Student: The target is the archaeal UPF0201 protein DRN26_01740: MRVKIRVPLNPTEDEEKVKNAILNIFPDAVMRTEGEYIIAETNNLRTLKELLEKQRIRDTARDVLMTSIVGNHIVFKINKQVATVGRVNFSVTEGPLGDIEVDIEAEEGENVNEIINYIAPSTLPPGVEPRRLSDDELLEL

The starting nanobody is: QVQLQESGGGLVQAGGSLRLSCAASGSTSSIIAMGWYRQAPGKQREFVAISLEGSTDYAGSVKGRFTISRDNAKNTVYLQMNSLEPEDTAVYYCNVAAGVLSYWGQGTQVTVSA

In silico complex, binder last:
Amino acid sequence: MRVKIRVPLNPTEDEEKVKNAILNIFPDAVMRTEGEYIIAETNNLRTLKELLEKQRIRDTARDVLMTSIVGNHIVFKINKQVATVGRVNFSVTEGPLGDIEVDIEAEEGENVNEIINYIAPSTLPPGVEPRRLSDDELLEL
Amino acid sequence: QVQLQESGGGLVQAGGSLRLSCAASGSTSSIIAMGWYRQAPGKQREFVAISLEGSTDYAGSVKGRFTISRDNAKNTVYLQMNSLEPEDTAVYYCNVAAGVLSYWGQGTQVTVSA
């Protein structure tokens, strides 16, 4: 898979702090600044997986990721400010500050469900499918 | 599931002060961050202040006038607003990042008259 990352860099923000927010979650990402954005790329989801486990949010994060499938992509946002302290918090509603935009592309022969199973393994019994949640249902979690 | 209760808004003359409170209840053991945002009529919601683990941050327009503080025992965040200006008039919203998601309060009105 390919992971593409984009985050707005506002004129009053510390660029190194925003870069470190990305690196806290994607430590091997290759980054560049393009205009008012930091662009990053990686093919490694291990730290994201480890953070979701350590924070004990895998089941709820799995529901967010399943709801974030668009074709062969998984598209979601991570709270940029929370990422500065090395934690994952998903942005579901419009964020006024600009968040870390993550686009995971499944390549040929890959399956978005298998990628989600890697990042956030289900704790449900085998054969039980998690349901996709609406944005309103996610806000109630 | 986190429920938020904001209070402390009201009408004040320019140069005055107000203190906002936001109390979180429910599943509060996973709170990472608590912050304040505001929305003036006809404008988009904007960042005001946030309390993170070990740090705070402010919007440039309120630096030096506003102070965020947090009582972790009560799961409550405060915004002390001093030297208020008419441009500070807005509905102020609490936001709490807890576990996977963040939660918004219902908002409290702050009106600063000339």
């Amino acid at each position: 898979m390919r992971v593409k990352i984009r985050v707005p860099l506002n004129p009053t923000e510390d660029e190194e702090k925003v870069k470190n927010a990305i690196l806290n979650i994607f430590p091997d990402a290759v980054m560049r600044t393009e205009g008012e954005y930091i662009i990053a790329e990686t093919n490694n989801l291990r730290t994201l997986k480890e953070l979701l486990e350590k924070q004990r949010i895998r089941d709820t994060a799995r529901d967010v990721l399943m709801t974030s499938i668009v074709g062969n992509h998984i598209v979601f946002k991570i709270n940029k400010q929370v990422a500065t302290v090395g934690r994952v918090n998903f942005s579901v509603t419009e964020g006024p500050l600009g968040d870390i935009e993550v686009d995971i592309e499944a390549e040929e022969g890959e399956n978005v469900n298998e990628i989600i199973n890697y990042i956030a393994p289900s704790t449900l019994p085998p054969g039980v499918e998690p349901r996709r949640l609406s944005d309103d249902e996610l806000l109630e979690l | 599931q986190v429920q938020l209760q904001e209070s402390g808004g009201g009408l004040v003359q320019a140069g005055g002060s107000l203190r906002l409170s936001c109390a979180a209840s429910g599943s509060t053991s996973s709170i990472i961050a608590m912050g304040w945002y505001r929305q003036a009529p006809g404008k988009q919601r904007e960042f005001v202040a946030i309390s993170l683990e070990g740090s705070t941050d402010y919007a440039g327009s309120v630096k030096g006038r506003f102070t965020i503080s947090r009582d972790n025992a009560k799961n409550t965040v405060y915004l002390q607003m001093n030297s208020l200006e008419p441009e500070d008039t807005a509905v102020y919203y609490c936001n709490v990042a807890a576990g996977v998601l963040s939660y918004w309060g219902q908002g409290t009105q702050v009106t600063v008259s000339a």

Where do they meet?

Tutor: Numbering each chain sequentially, the binder's CDR3 lies along the target's Asn89 to Val92 loop, beside helical Ile57 and Thr60. CDR1 and CDR2 meet target Gln81, Val82, Val85 and Arg87. All structures and binding changes here are computed, with no measurement to confirm them.

Student: What about aspartates in place of the binder's Glu53 and Val100?

Tutor: Glu53 forms a salt bridge with target Arg87, while Val100 rests against target Ile57, Thr60 and Phe90. The modelled interaction gets weaker, and no reliable pose emerges. Aspartate may be too short for either job, so the starting design remains the parent.

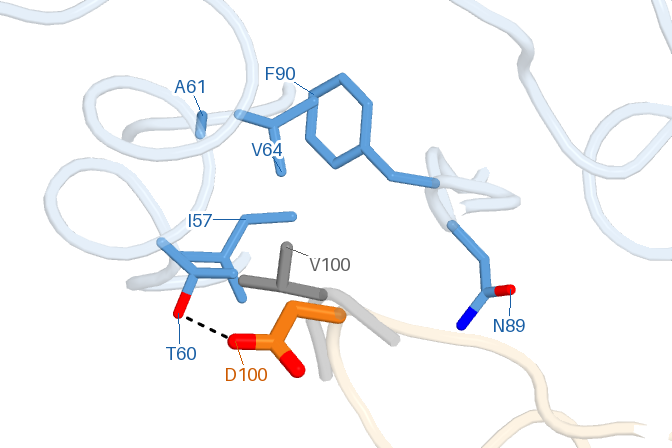
Aspartate (orange) in place of binder Val100 (gray), with target residues in blue, including Ile57, Thr60 and Phe90. In every panel, a dashed line is a polar contact in that particular model; the text goes by what most predictions agree on, which may be fewer bonds.

Student: And asparagine in place of Ser102?

Tutor: The serine only grazes target Asn89 and Phe90. Predicted binding is essentially unchanged, and the parent stays. Asparagine hydrogen-bonds to target Asn79, but lost packing at binder Ile32 and Val100 may offset that.

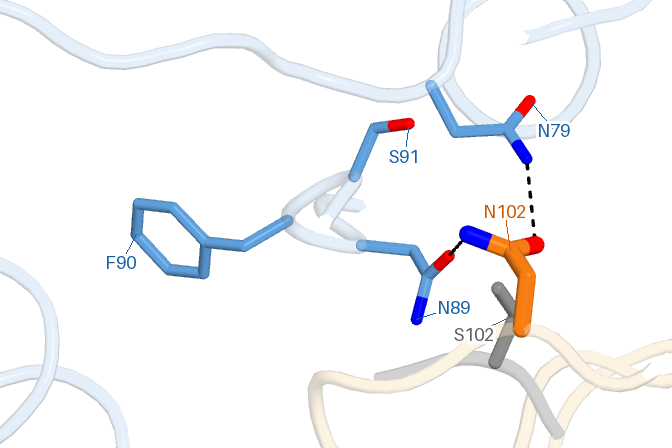
Asparagine in place of Ser102, near target Asn79, Asn89 and Phe90.

Student: Histidine in place of Ile50, glutamate in place of Leu101 and isoleucine in place of Ser102?

Tutor: Ile50 touches target Gln81, Leu101 meets target Val92, Leu138 and Leu141, and Ser102 makes little contact. This mutant weakens the modelled interaction and has no dependable pose. A charge among those hydrophobic neighbours could be costly, though any of the mutations might be responsible.

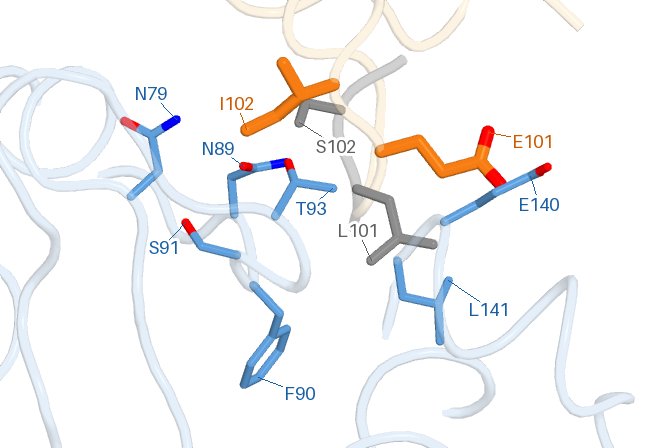
Glutamate in place of Leu101 and isoleucine in place of Ser102, near target Asn89, Phe90 and Leu141.

Student: Proline in place of Ala98?

Tutor: Ala98 just brushes target Asn89. The modelled interaction weakens, leaving the pose uncertain. Proline restricts the backbone and may distort CDR3.

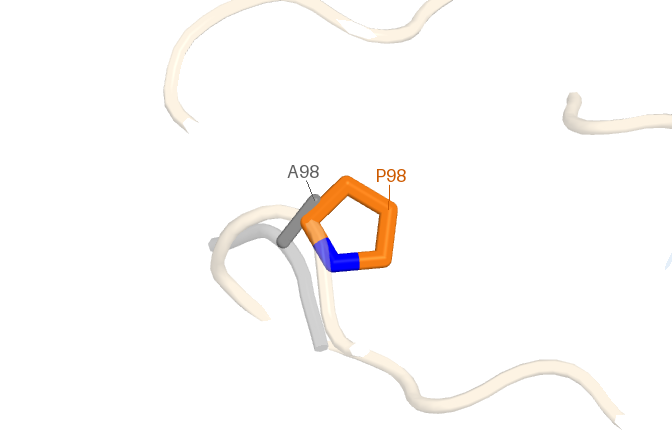
Proline in place of Ala98, with no target residue near enough to draw.

Student: Aspartate in place of Gly99, phenylalanine in place of Leu101 and asparagine in place of Ser102?

Tutor: Gly99 and Leu101 bond through their backbones to target Asn89, Leu101 also touches target Val92, Leu138 and Leu141, and Ser102 skims the loop. The modelled interaction gets stronger, making this the parent. Both backbone bonds survive, Asn102 bonds to target Val92's backbone, and Phe101 reaches target Thr60, Val64, Phe90, Val92, Leu133, Glu137 and Leu141. The ring plausibly fills that patch better, but the mutations share the credit.

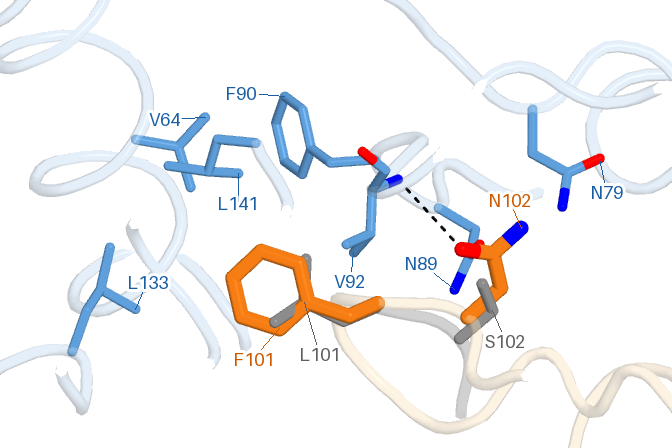
Phenylalanine in place of Leu101 and asparagine in place of Ser102, near target Val64, Asn79, Phe90 and Val92.

Student: What happens with alanine in place of Phe101?

Tutor: That removes the ring lying against target Thr60, Val64, Phe90 and Val92. The modelled interaction gets much weaker, with no trustworthy pose. A methyl group probably leaves the patch unfilled.

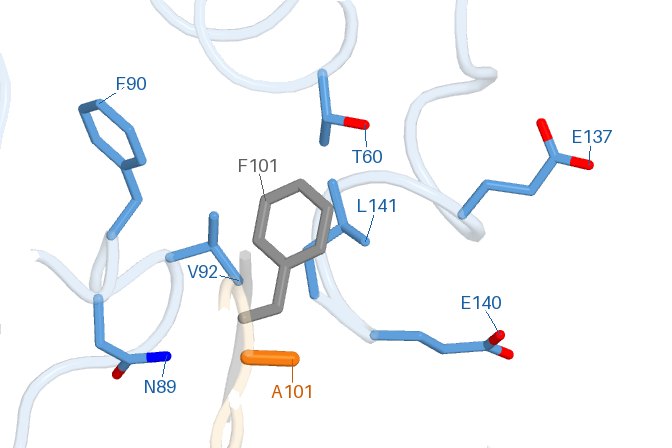
Alanine in place of Phe101, near target Thr60, Phe90 and Val92.

Student: Leucine in place of Thr56 and glutamate in place of Val100?

Tutor: Thr56 has no lasting target contact, while Val100 touches target Ile57, Thr60 and Phe90. The modelled interaction strengthens, and both mutations enter the parent. Leu56 makes no steady contact either. Glu100 still lies against Ile57 and Thr60 and keeps the backbone pairing with Phe90, while binder Asn102 gains bonds to target Asn89. Glutamate, longer than aspartate, may pack while holding its charge clear, though its contribution is not isolated.

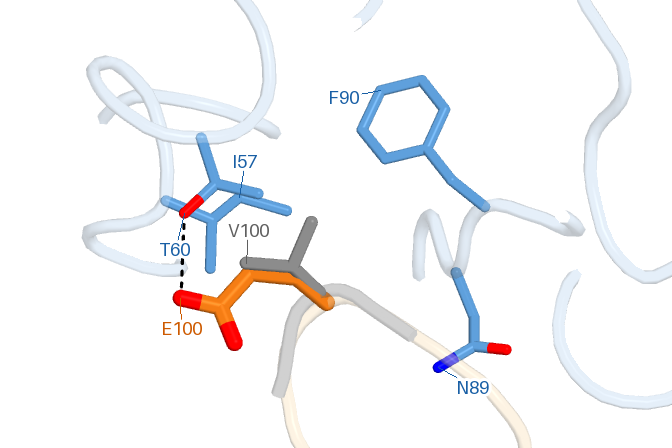
Glutamate in place of Val100, near target Ile57, Thr60, Asn89 and Phe90.

Student: And glycine back in place of Asp99?

Tutor: Asp99 bonds to target Asn89 through its backbone. The modelled interaction becomes far weaker, and the pose is unresolved. Glycine made that same bond in the starting design, so the bond cannot explain this. The altered loop may need aspartate's charge or lower flexibility.

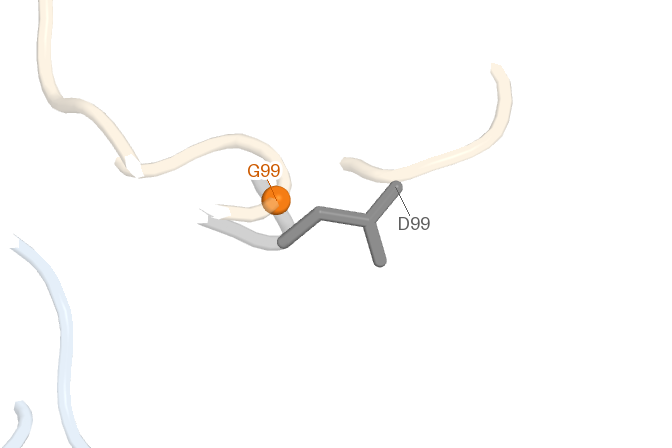
Glycine in place of Asp99, with no target residue close enough to show.

Student: Leucines in place of Ile32, Ala98 and Phe101?

Tutor: Ile32 sits against target Val82 and Arg87, Ala98 grazes target Asn89, and Phe101 covers the hydrophobic patch. The modelled interaction weakens sharply. Leu32 loses Val82, Leu98 still hardly meets Asn89, and Leu101 retains only target Val92. Thinner packing is the likely cost.

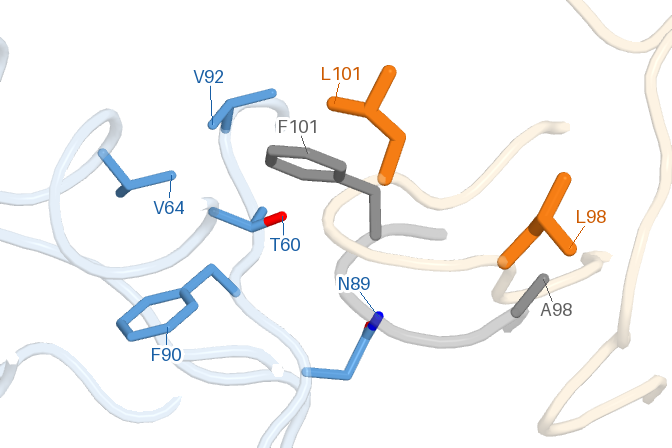
Leucines in place of Phe101 and Ala98, near target Thr60, Val64, Asn89, Phe90 and Val92.

Student: What about leucine in place of Phe101 alone?

Tutor: The ring spans target Thr60, Val64, Phe90 and Val92. Without it the modelled interaction is much weaker, and no firm pose appears. Leucine served in the starting design, but this parent seems to depend on the broader aromatic surface.

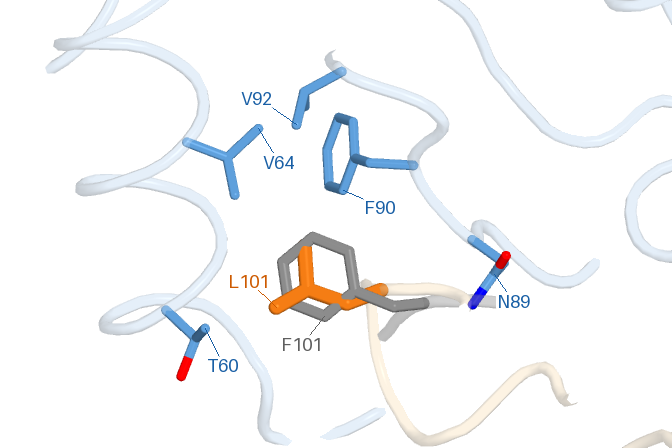
Leucine in place of Phe101, near target Thr60, Val64, Phe90 and Val92.

Student: Lysine in place of Ser55?

Tutor: This CDR2 serine has no stable contact with the target. The modelled interaction gets stronger, and the mutant becomes the parent. Lysine has no stable contact either, and binder Tyr37 loses its hydrogen bond to target Gln81, so the contacts do not explain the gain.

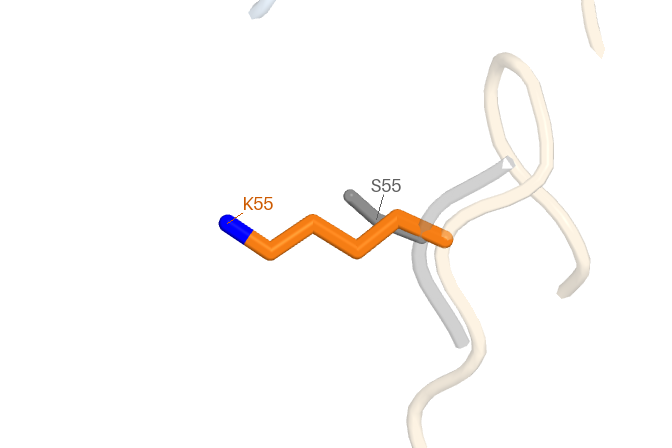
Lysine in place of Ser55, with no target residue within drawing range.

Student: Proline in place of Asp99 and tryptophan in place of Phe101?

Tutor: Asp99 now forms a salt bridge with target Arg87, and Phe101 occupies its usual patch. The modelled interaction gets far weaker, with no convincing pose. Proline cannot make that bridge, and tryptophan may be too bulky. Either could account for it.

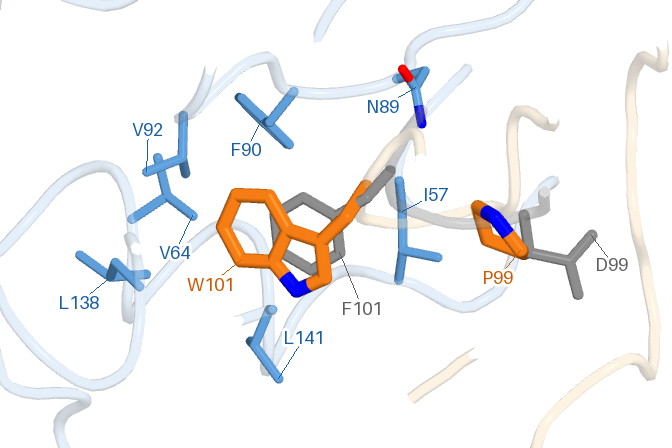
Tryptophan in place of Phe101 and proline in place of Asp99, near target Val64, Asn89, Phe90 and Val92.

Student: Valine in place of Ile32, tyrosine in place of Leu52 and arginine in place of Phe101?

Tutor: On the target, Ile32 touches Val82 and Arg87, Leu52 touches Val85, and Phe101 lies against Val64, Phe90 and their neighbours. A large weakening of the modelled interaction follows, and the pose is uncertain. Arginine's charge probably suits that patch poorly, although the other mutations may contribute.

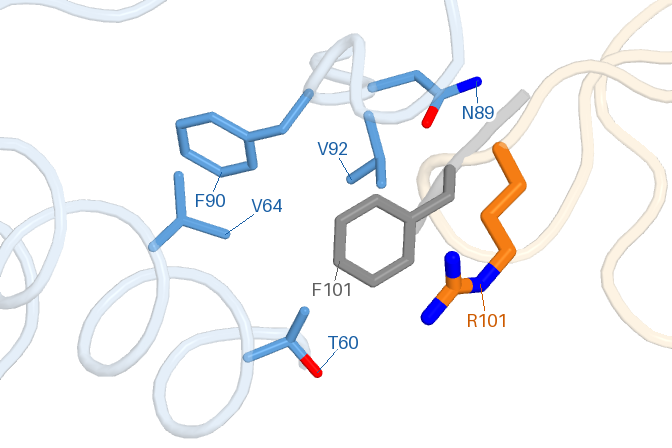
Arginine in place of Phe101, near target Thr60, Val64, Phe90 and Val92.

Student: Arginine in place of Leu52?

Tutor: Leu52 makes a hydrophobic contact with target Val85. The modelled interaction is greatly weakened, with no reliable pose. A long, charged side chain likely fits badly against valine, and nearby target Arg87 might repel it.

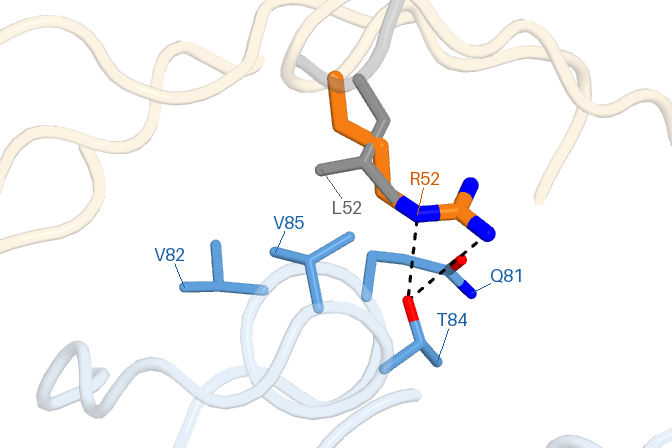
Arginine in place of Leu52, near target Gln81, Val82, Thr84 and Val85.

Student: Glutamate in place of Asn95?

Tutor: Asn95 rests against target Pro96. The modelled interaction gets much weaker. Glu95 bonds to target Asn79 instead, while binder Glu100 loses a bond to target Thr60, and binder Asn102 trades target Asn89 for the backbones of Val92 and Thr93. The new bonds apparently do not repay that disruption of CDR3.

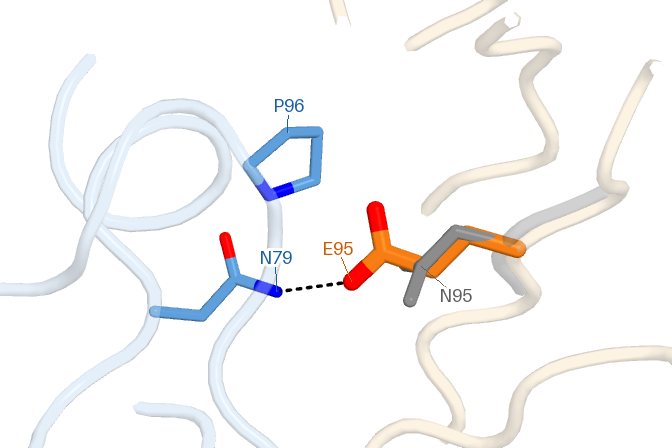
Glutamate in place of Asn95, near target Asn79 and Pro96.

Student: Which design comes out best?

Tutor: The parent carrying Lys55, Leu56, Asp99, Glu100, Phe101 and Asn102. Its modelled interaction is far stronger than the starting design's, and its predicted interface is confident: QVQLQESGGGLVQAGGSLRLSCAASGSTSSIIAMGWYRQAPGKQREFVAISLEGKLDYAGSVKGRFTISRDNAKNTVYLQMNSLEPEDTAVYYCNVAADEFNYWGQGTQVTVSA

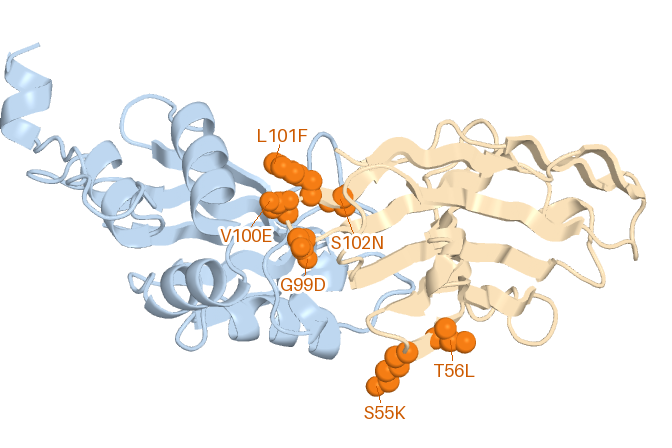
The final complex, with the target pale blue, the binder pale orange and side chains that differ from the start as orange spheres.

Student: So what does this target want from a binder?

Tutor: The predictions favor a CDR3 hydrogen-bonded along target Asn89 and Phe90, with phenylalanine at binder position 101 covering target Thr60, Val64, Phe90 and Val92. They favor aspartate at 99 facing target Arg87. Glutamate at 100 fits beside target Ile57 and Thr60, and asparagine at 102 bonds to the loop, though neither shows a gain alone.

Around that core, the models support aliphatic side chains at binder 32 and 52 against target Val82 and Val85, asparagine at 95 against target Pro96, and, for unclear reasons, lysine at 55. They disfavor shrinking Phe101, proline at 98, glycine at 99 in the final loop, arginine at 52 and glutamate at 95. Charged residues at 101 also look unpromising, though they appear only alongside other mutations.